The starting design was an 88-residue minibinder set against the leucine-responsive regulatory protein from Pseudomonadota. All the structures and outcomes described here were computed, and none was measured.

Target sequence: MSRLSLDDRDIAILSVLSREGRITKTALAERVNLSPTPCWERLRKLERAGLIRGYRADVSLTQLGPHVTVFVTVELESHRAESFQAFERAVAEYEEVVACWAIGGGYDYLMQVVTRDVASYQALVDAMLTARIGLARYFTYIVTKEVKSTVPPFDLLHAAAARD

Starting binder sequence: GEVRLYRAELEIKAKDSDKSKILNVEYLANEGSDEHILNIEGEVFDKDGKLKSLDGSYSATFDKDERAFNFKDEKGIKYIAKVLKSEQ

Predicted complex (target, then binder):
Amino acid sequence: MSRLSLDDRDIAILSVLSREGRITKTALAERVNLSPTPCWERLRKLERAGLIRGYRADVSLTQLGPHVTVFVTVELESHRAESFQAFERAVAEYEEVVACWAIGGGYDYLMQVVTRDVASYQALVDAMLTARIGLARYFTYIVTKEVKSTVPPFDLLHAAAARD
Amino acid sequence: GEVRLYRAELEIKAKDSDKSKILNVEYLANEGSDEHILNIEGEVFDKDGKLKSLDGSYSATFDKDERAFNFKDEKGIKYIAKVLKSEQ
């Protein structure tokens, strides 16, 4: 991906849209101190470049109904390339796994799991173990309180990349 | 129900063994359920008296009369974990 030259107003547009995806073009322009046409041109630039990959609703799970969020550290039985690929393909098939990262520092993956309750989570893990997707061991961390959840700090990240 | 985190000293042994180890364990309790999750880090004696790592999470049932958790390892071997001290 070629590097796109971004200025402070481009970053402000990203920051606003990451929080208010349905903001009108006029309101966005006002927020970032541009007239509508220049704001729309910048927005189209960001979309064409793939910096803005899409828009989606931020849905309240609490209002939807009972749920648990669980973070799971995973260690695989084998560290061959085929084993990583098999685990990653299998994980993609479980709707309850809403995110999975390959990580360093002693475990192979961190999974984020959302289920209706703890019993459903336990049944999911049991199904994974029965399907023999390569789990050697895992640790369960149930979220008891969401202290903070927000968008990345685009200002900070852009400034750091510009200095490099 | 509500899930609460506890820290406890557990005396852990394989069900038919006399050998035990005391470990500090975090467990997650479901209000209104006997089923809990234990996150164990450490070694215990297995059914043959050999040291075995139990690092990981285990689904456990709590026996209120014995103040003990019952759980199985990955091979289906049964363990008993008696609560010595517990705090939230």

The binder's strand 6 lay alongside a target strand, with binder S57 pairing backbone to backbone with target Y138 and hydrogen-bonding to target T140. Binder N39, E41, D55 and S57 gathered around target F139, and D55 also formed a salt bridge with target R137. Further along, binder V3 and L28 covered target I142. A neighboring target helix, bearing V118, Y121 and Q122, met binder N30, I37 and S59. This design served as the first running best.

The first step, G56Y, was computed to be unfavorable. Binder G56, in strand 6, had only grazed target Y138 and F139, and with tyrosine there the binder could not be placed reliably. A large ring may not fit so close to the paired strands.

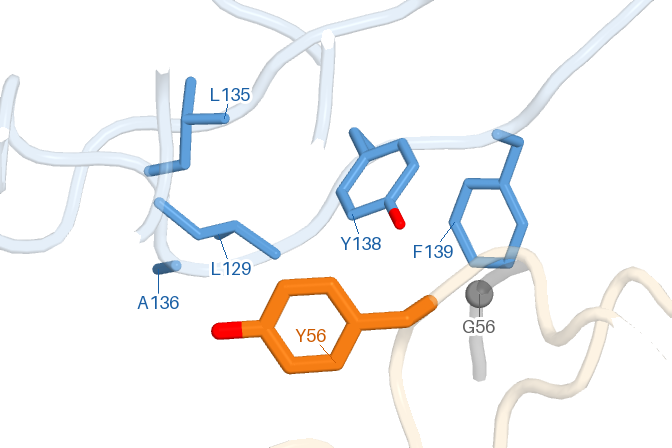
G56Y near target L129, L135, A136, Y138 and F139, with the old side chain in gray, the new one in orange and target residues in blue. These views use one predicted model apiece and draw its polar contacts as dashes; the text goes by what most predictions agree on, which may be fewer bonds.

With E41V, predicted affinity stayed about the same. This binder loop position rested against target F139 as either glutamate or valine, which suggests that the contact did not depend on charge. The edit was not kept.

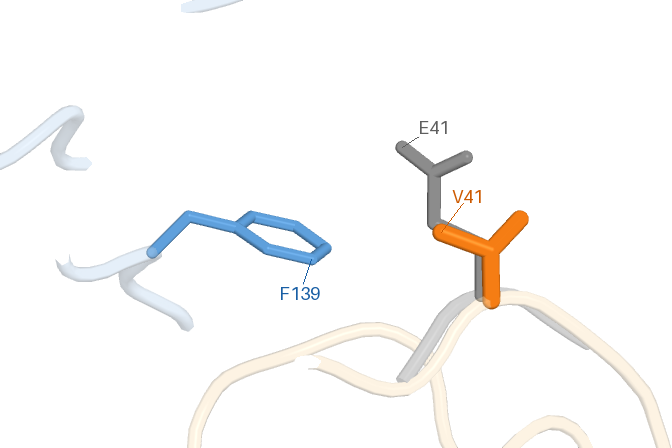
E41V beside target F139.

G56L lowered predicted affinity. As with tyrosine, the glycine's light contact with target Y138 and F139 gave way to an uncertain binding mode. Since both an aromatic and an aliphatic side chain fared poorly, the position probably needs glycine's small size or backbone freedom.

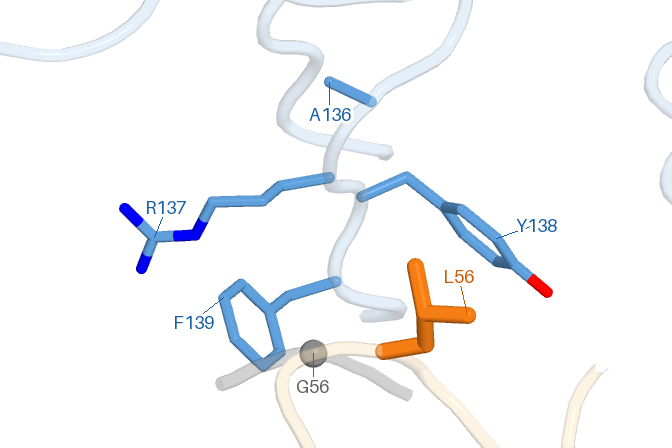
G56L with target A136, R137, Y138 and F139.

The predicted effect of D55P was negative. The binder's loop aspartate had touched target R137 and F139 and paired with the arginine's positive charge, whereas the proline variant had no dependable placement. Proline cannot form that salt bridge and also restricts the backbone, and either could have mattered.

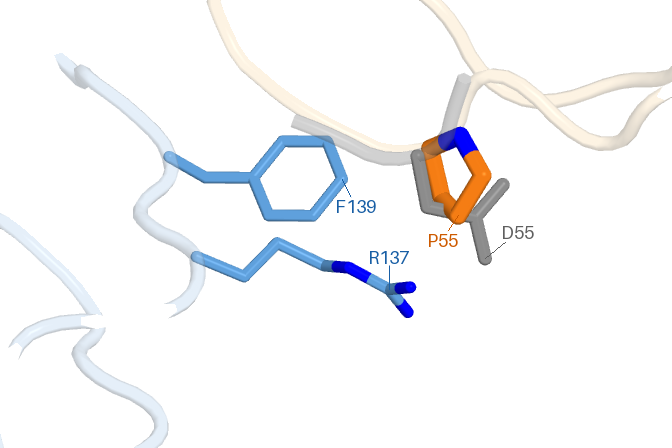
D55P next to target R137 and F139.

The next step, S59T in strand 6, was computed to be roughly neutral. Threonine preserved the serine's hydrogen bond to target Q122, while binder I37 lost contact with target V118. The extra methyl group apparently offered little, and serine stayed.

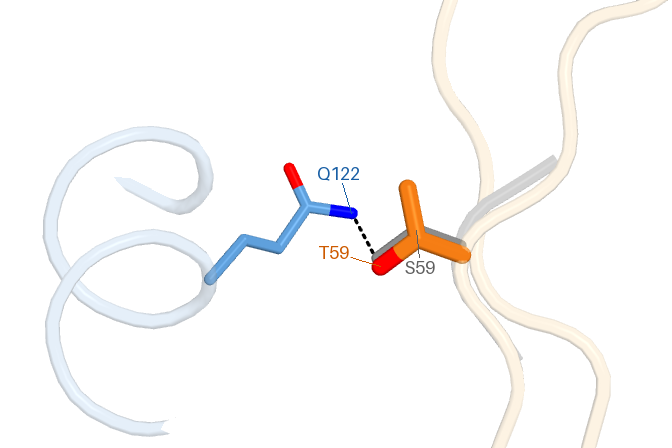
S59T and target Q122.

Predicted affinity fell with V3E. In strand 1, the valine had made a nonpolar contact with target I142, and the glutamate variant gave no trustworthy complex. A likely reason is the cost of drawing a charged group out of water against a hydrophobic surface.

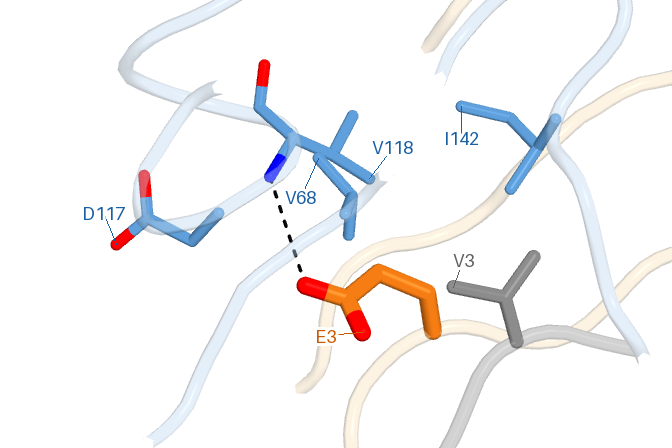
V3E among target V68, D117, V118 and I142.

N39F, in strand 3, had a negative predicted effect. Asparagine had lain against target F139 and hydrogen-bonded to the backbone of target T140. With phenylalanine, the binder's position became uncertain, perhaps because the ring added bulk and could not supply that bond. The starting design remained the running best.

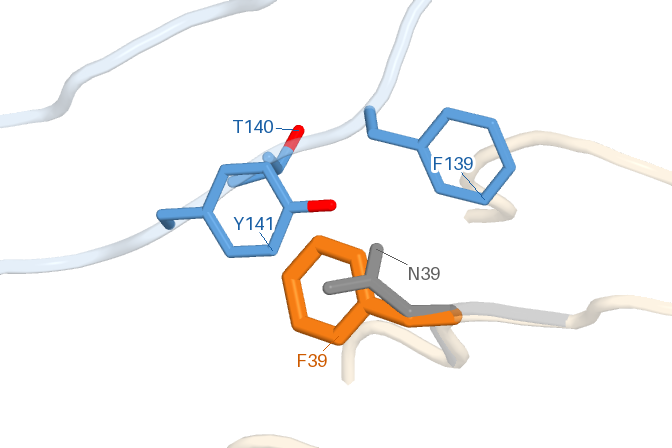
N39F, laid onto the earlier design's pose, with target F139, T140 and Y141.

E74M raised predicted affinity. The glutamate, in a binder loop, had made no lasting contact with the target, but methionine reached target L129, L135 and A136. Its flexible, nonpolar side chain seems well suited to this hydrophobic patch. The variant became the running best.

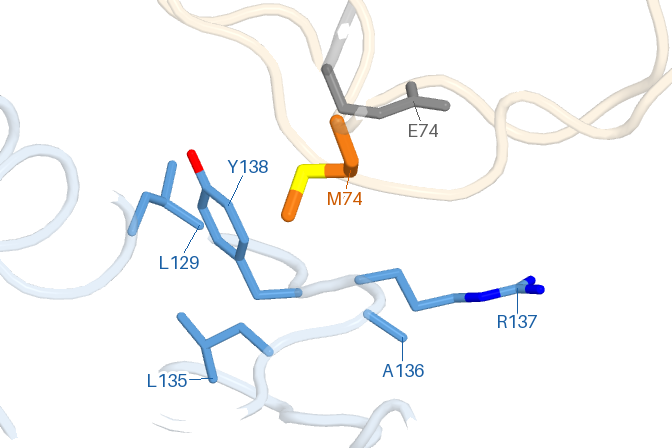
E74M with target L129, L135, A136, R137 and Y138.

The combination E41Y/D55P/M74Q was computed to be strongly unfavorable. Before it, binder E41 had touched target F139, D55 had paired with target R137, and M74 had covered the hydrophobic patch. Afterward, no reliable arrangement emerged. D55P had been unfavorable alone, and a polar glutamine may suit the patch poorly, but the loss could not be apportioned among the edits. None was kept.

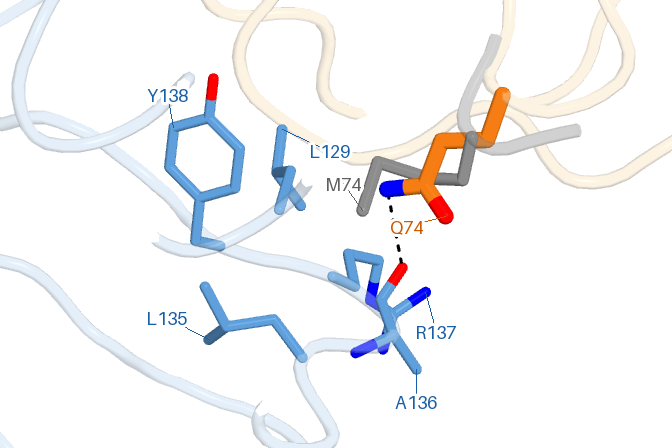
M74Q with target L129, L135, A136, R137 and Y138.

For S59F, the predicted effect was positive. The serine's hydrogen bond to target Q122 was replaced by a ring lying across target Y121, Q122 and V125. Target Q122 also lost a hydrogen bond from the backbone of binder H36 and its contact with binder I37. Covering more of the helix apparently outweighed those losses, offering something that threonine had not. F59 joined M74 in the running best.

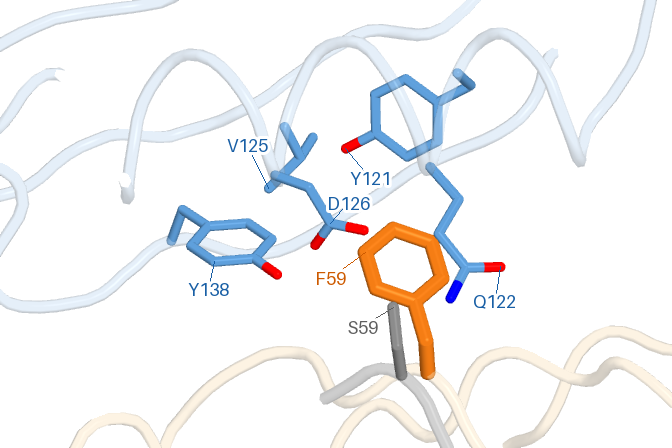
S59F near target Y121, Q122, V125, D126 and Y138.

Predicted affinity rose with L28Y, in strand 2. Leucine had touched only target I142. Tyrosine held that contact, extended to target Y141 and hydrogen-bonded to the backbone of I142. Its combination of a broad ring and a polar hydroxyl plausibly suits a strand that presents both side chains and backbone groups. The edit was carried forward.

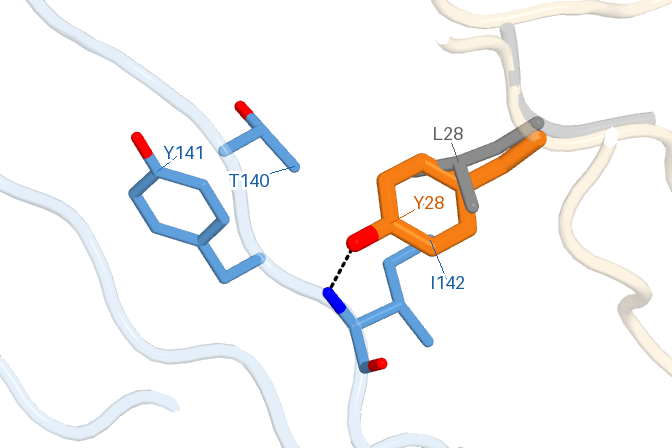
L28Y alongside target T140, Y141 and I142.

V3I/F59S/M74P was computed to be unfavorable. Isoleucine added target V118 to the valine's contact with I142, and binder I37 regained target Q122. However, serine at binder position 59 offered only a hydrogen bond to Q122 in place of the ring's packing, and proline gave up the methionine's hold on target L129 and A136. Those losses probably dominated, leaving the effect of V3I alone unknown. The running best was unchanged.

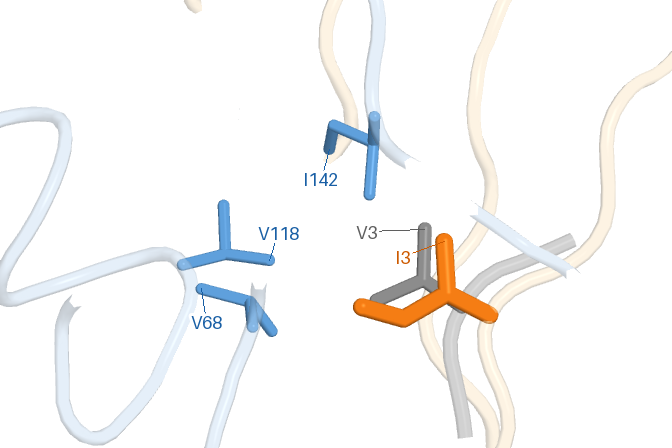
V3I with target V68, V118 and I142.

With N30Q/E35I/D48N, predicted affinity rose sharply. In strand 2, binder N30 had touched target V118, and the longer glutamine also reached target D117 and hydrogen-bonded to the V118 backbone. Binder loop residue E35 had met only target A119, whereas isoleucine settled against V118, A119 and Q122. Binder loop position 48 made no persistent contact in either form, and binder M74 slipped off target L129. The contacts point to Q30 and I35 as the likely contributors, although no edit was isolated. All three were carried forward.

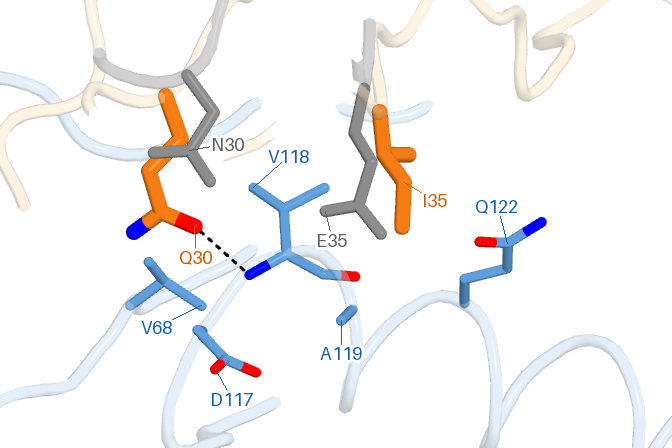
E35I and N30Q with target V68, D117, V118, A119 and Q122.

The following step, I35Y, had a negative predicted effect. Tyrosine still touched target A119 and Q122 but lost V118. A compact, branched side chain seems to fit the start of this helix better than a long, flat one, and isoleucine was retained.

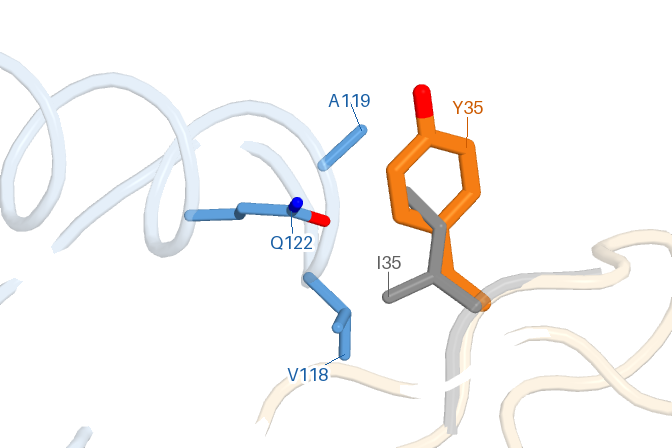
I35Y beside target V118, A119 and Q122.

I37Q brought a steep fall in predicted affinity. From strand 3, isoleucine had spanned target V118 and Y121 on the helix and T140 on the strand. Glutamine kept only T140, to which it added a hydrogen bond. Binder I35 also lost target V118 and binder S57 lost a hydrogen bond to T140, although binder M74 regained target L129. The new polar bond was apparently a poor exchange for nonpolar packing in the middle of the interface, and the edit was dropped.

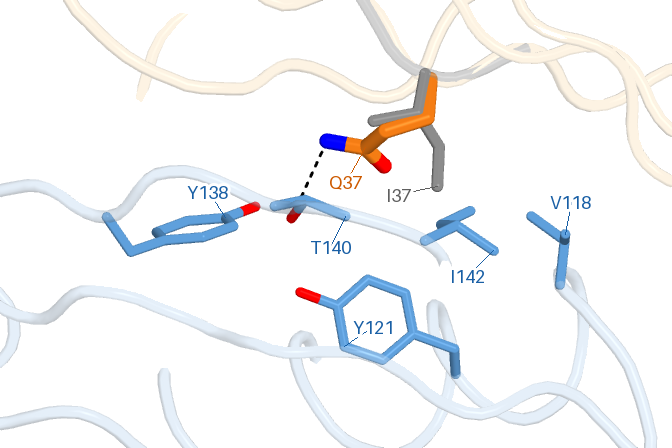
I37Q among target V118, Y121, Y138, T140 and I142.

S57D was computed to be highly unfavorable. Aspartate still touched target F139 and hydrogen-bonded to T140, now packing against it too, but the serine's backbone pairing and packing with target Y138 disappeared. Binder N39 also lost its bond to the T140 backbone. The larger, charged side chain may have disturbed the alignment of strand 6 with the target strand.

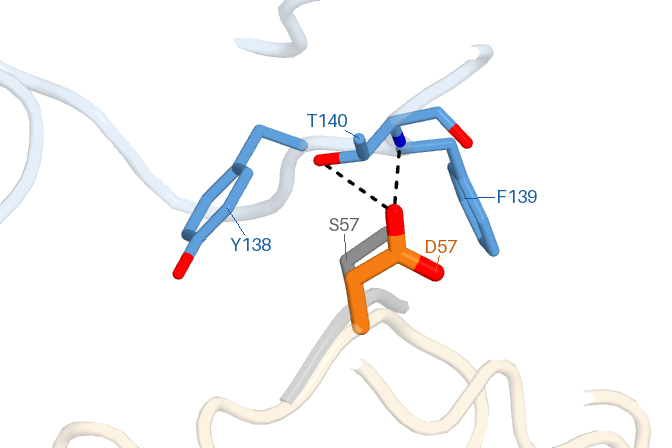
S57D with target Y138, F139 and T140.

The best design overall carried L28Y/N30Q/E35I/D48N/S59F/E74M. It ranked far above the start in predicted affinity, and its interface was modelled with confidence.

Final binder sequence: GEVRLYRAELEIKAKDSDKSKILNVEYYAQEGSDIHILNIEGEVFDKNGKLKSLDGSYFATFDKDERAFNFKDMKGIKYIAKVLKSEQ

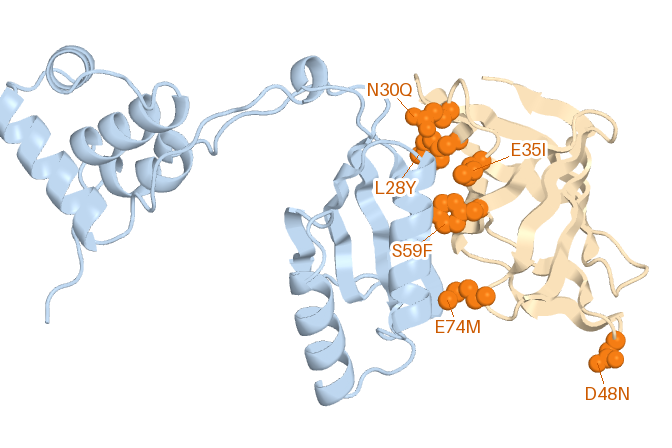
The whole final complex, with the target in pale blue, the binder in pale orange and side chains that differ from the start as orange spheres.

Taken together, the predictions favored a binder that paired with the target strand and covered the adjacent helix with nonpolar side chains. Along the strand, that meant a small serine at binder position 57, glycine at 56, a hydrogen-bonding asparagine at 39 and an aspartate at 55 facing target R137. Target I142 was suited by a nonpolar residue at binder position 3 and a tyrosine at 28 that also bonded to its backbone. Against the helix, the preferred binder residues were isoleucine at 35 and 37 and phenylalanine at 59, accompanied by a glutamine at 30 that reached the backbone of target V118. Methionine was favored at binder position 74, near target A136, while position 41 accepted glutamate or valine.

The predictions argued against bulky replacements at binder positions 56 and 39, tyrosine at 35, proline at 55, negative charge at 3 or 57, and a polar residue at 37. Among single edits, the largest predicted losses accompanied disruption of the strand pairing at binder S57 or of the nonpolar packing at binder I37.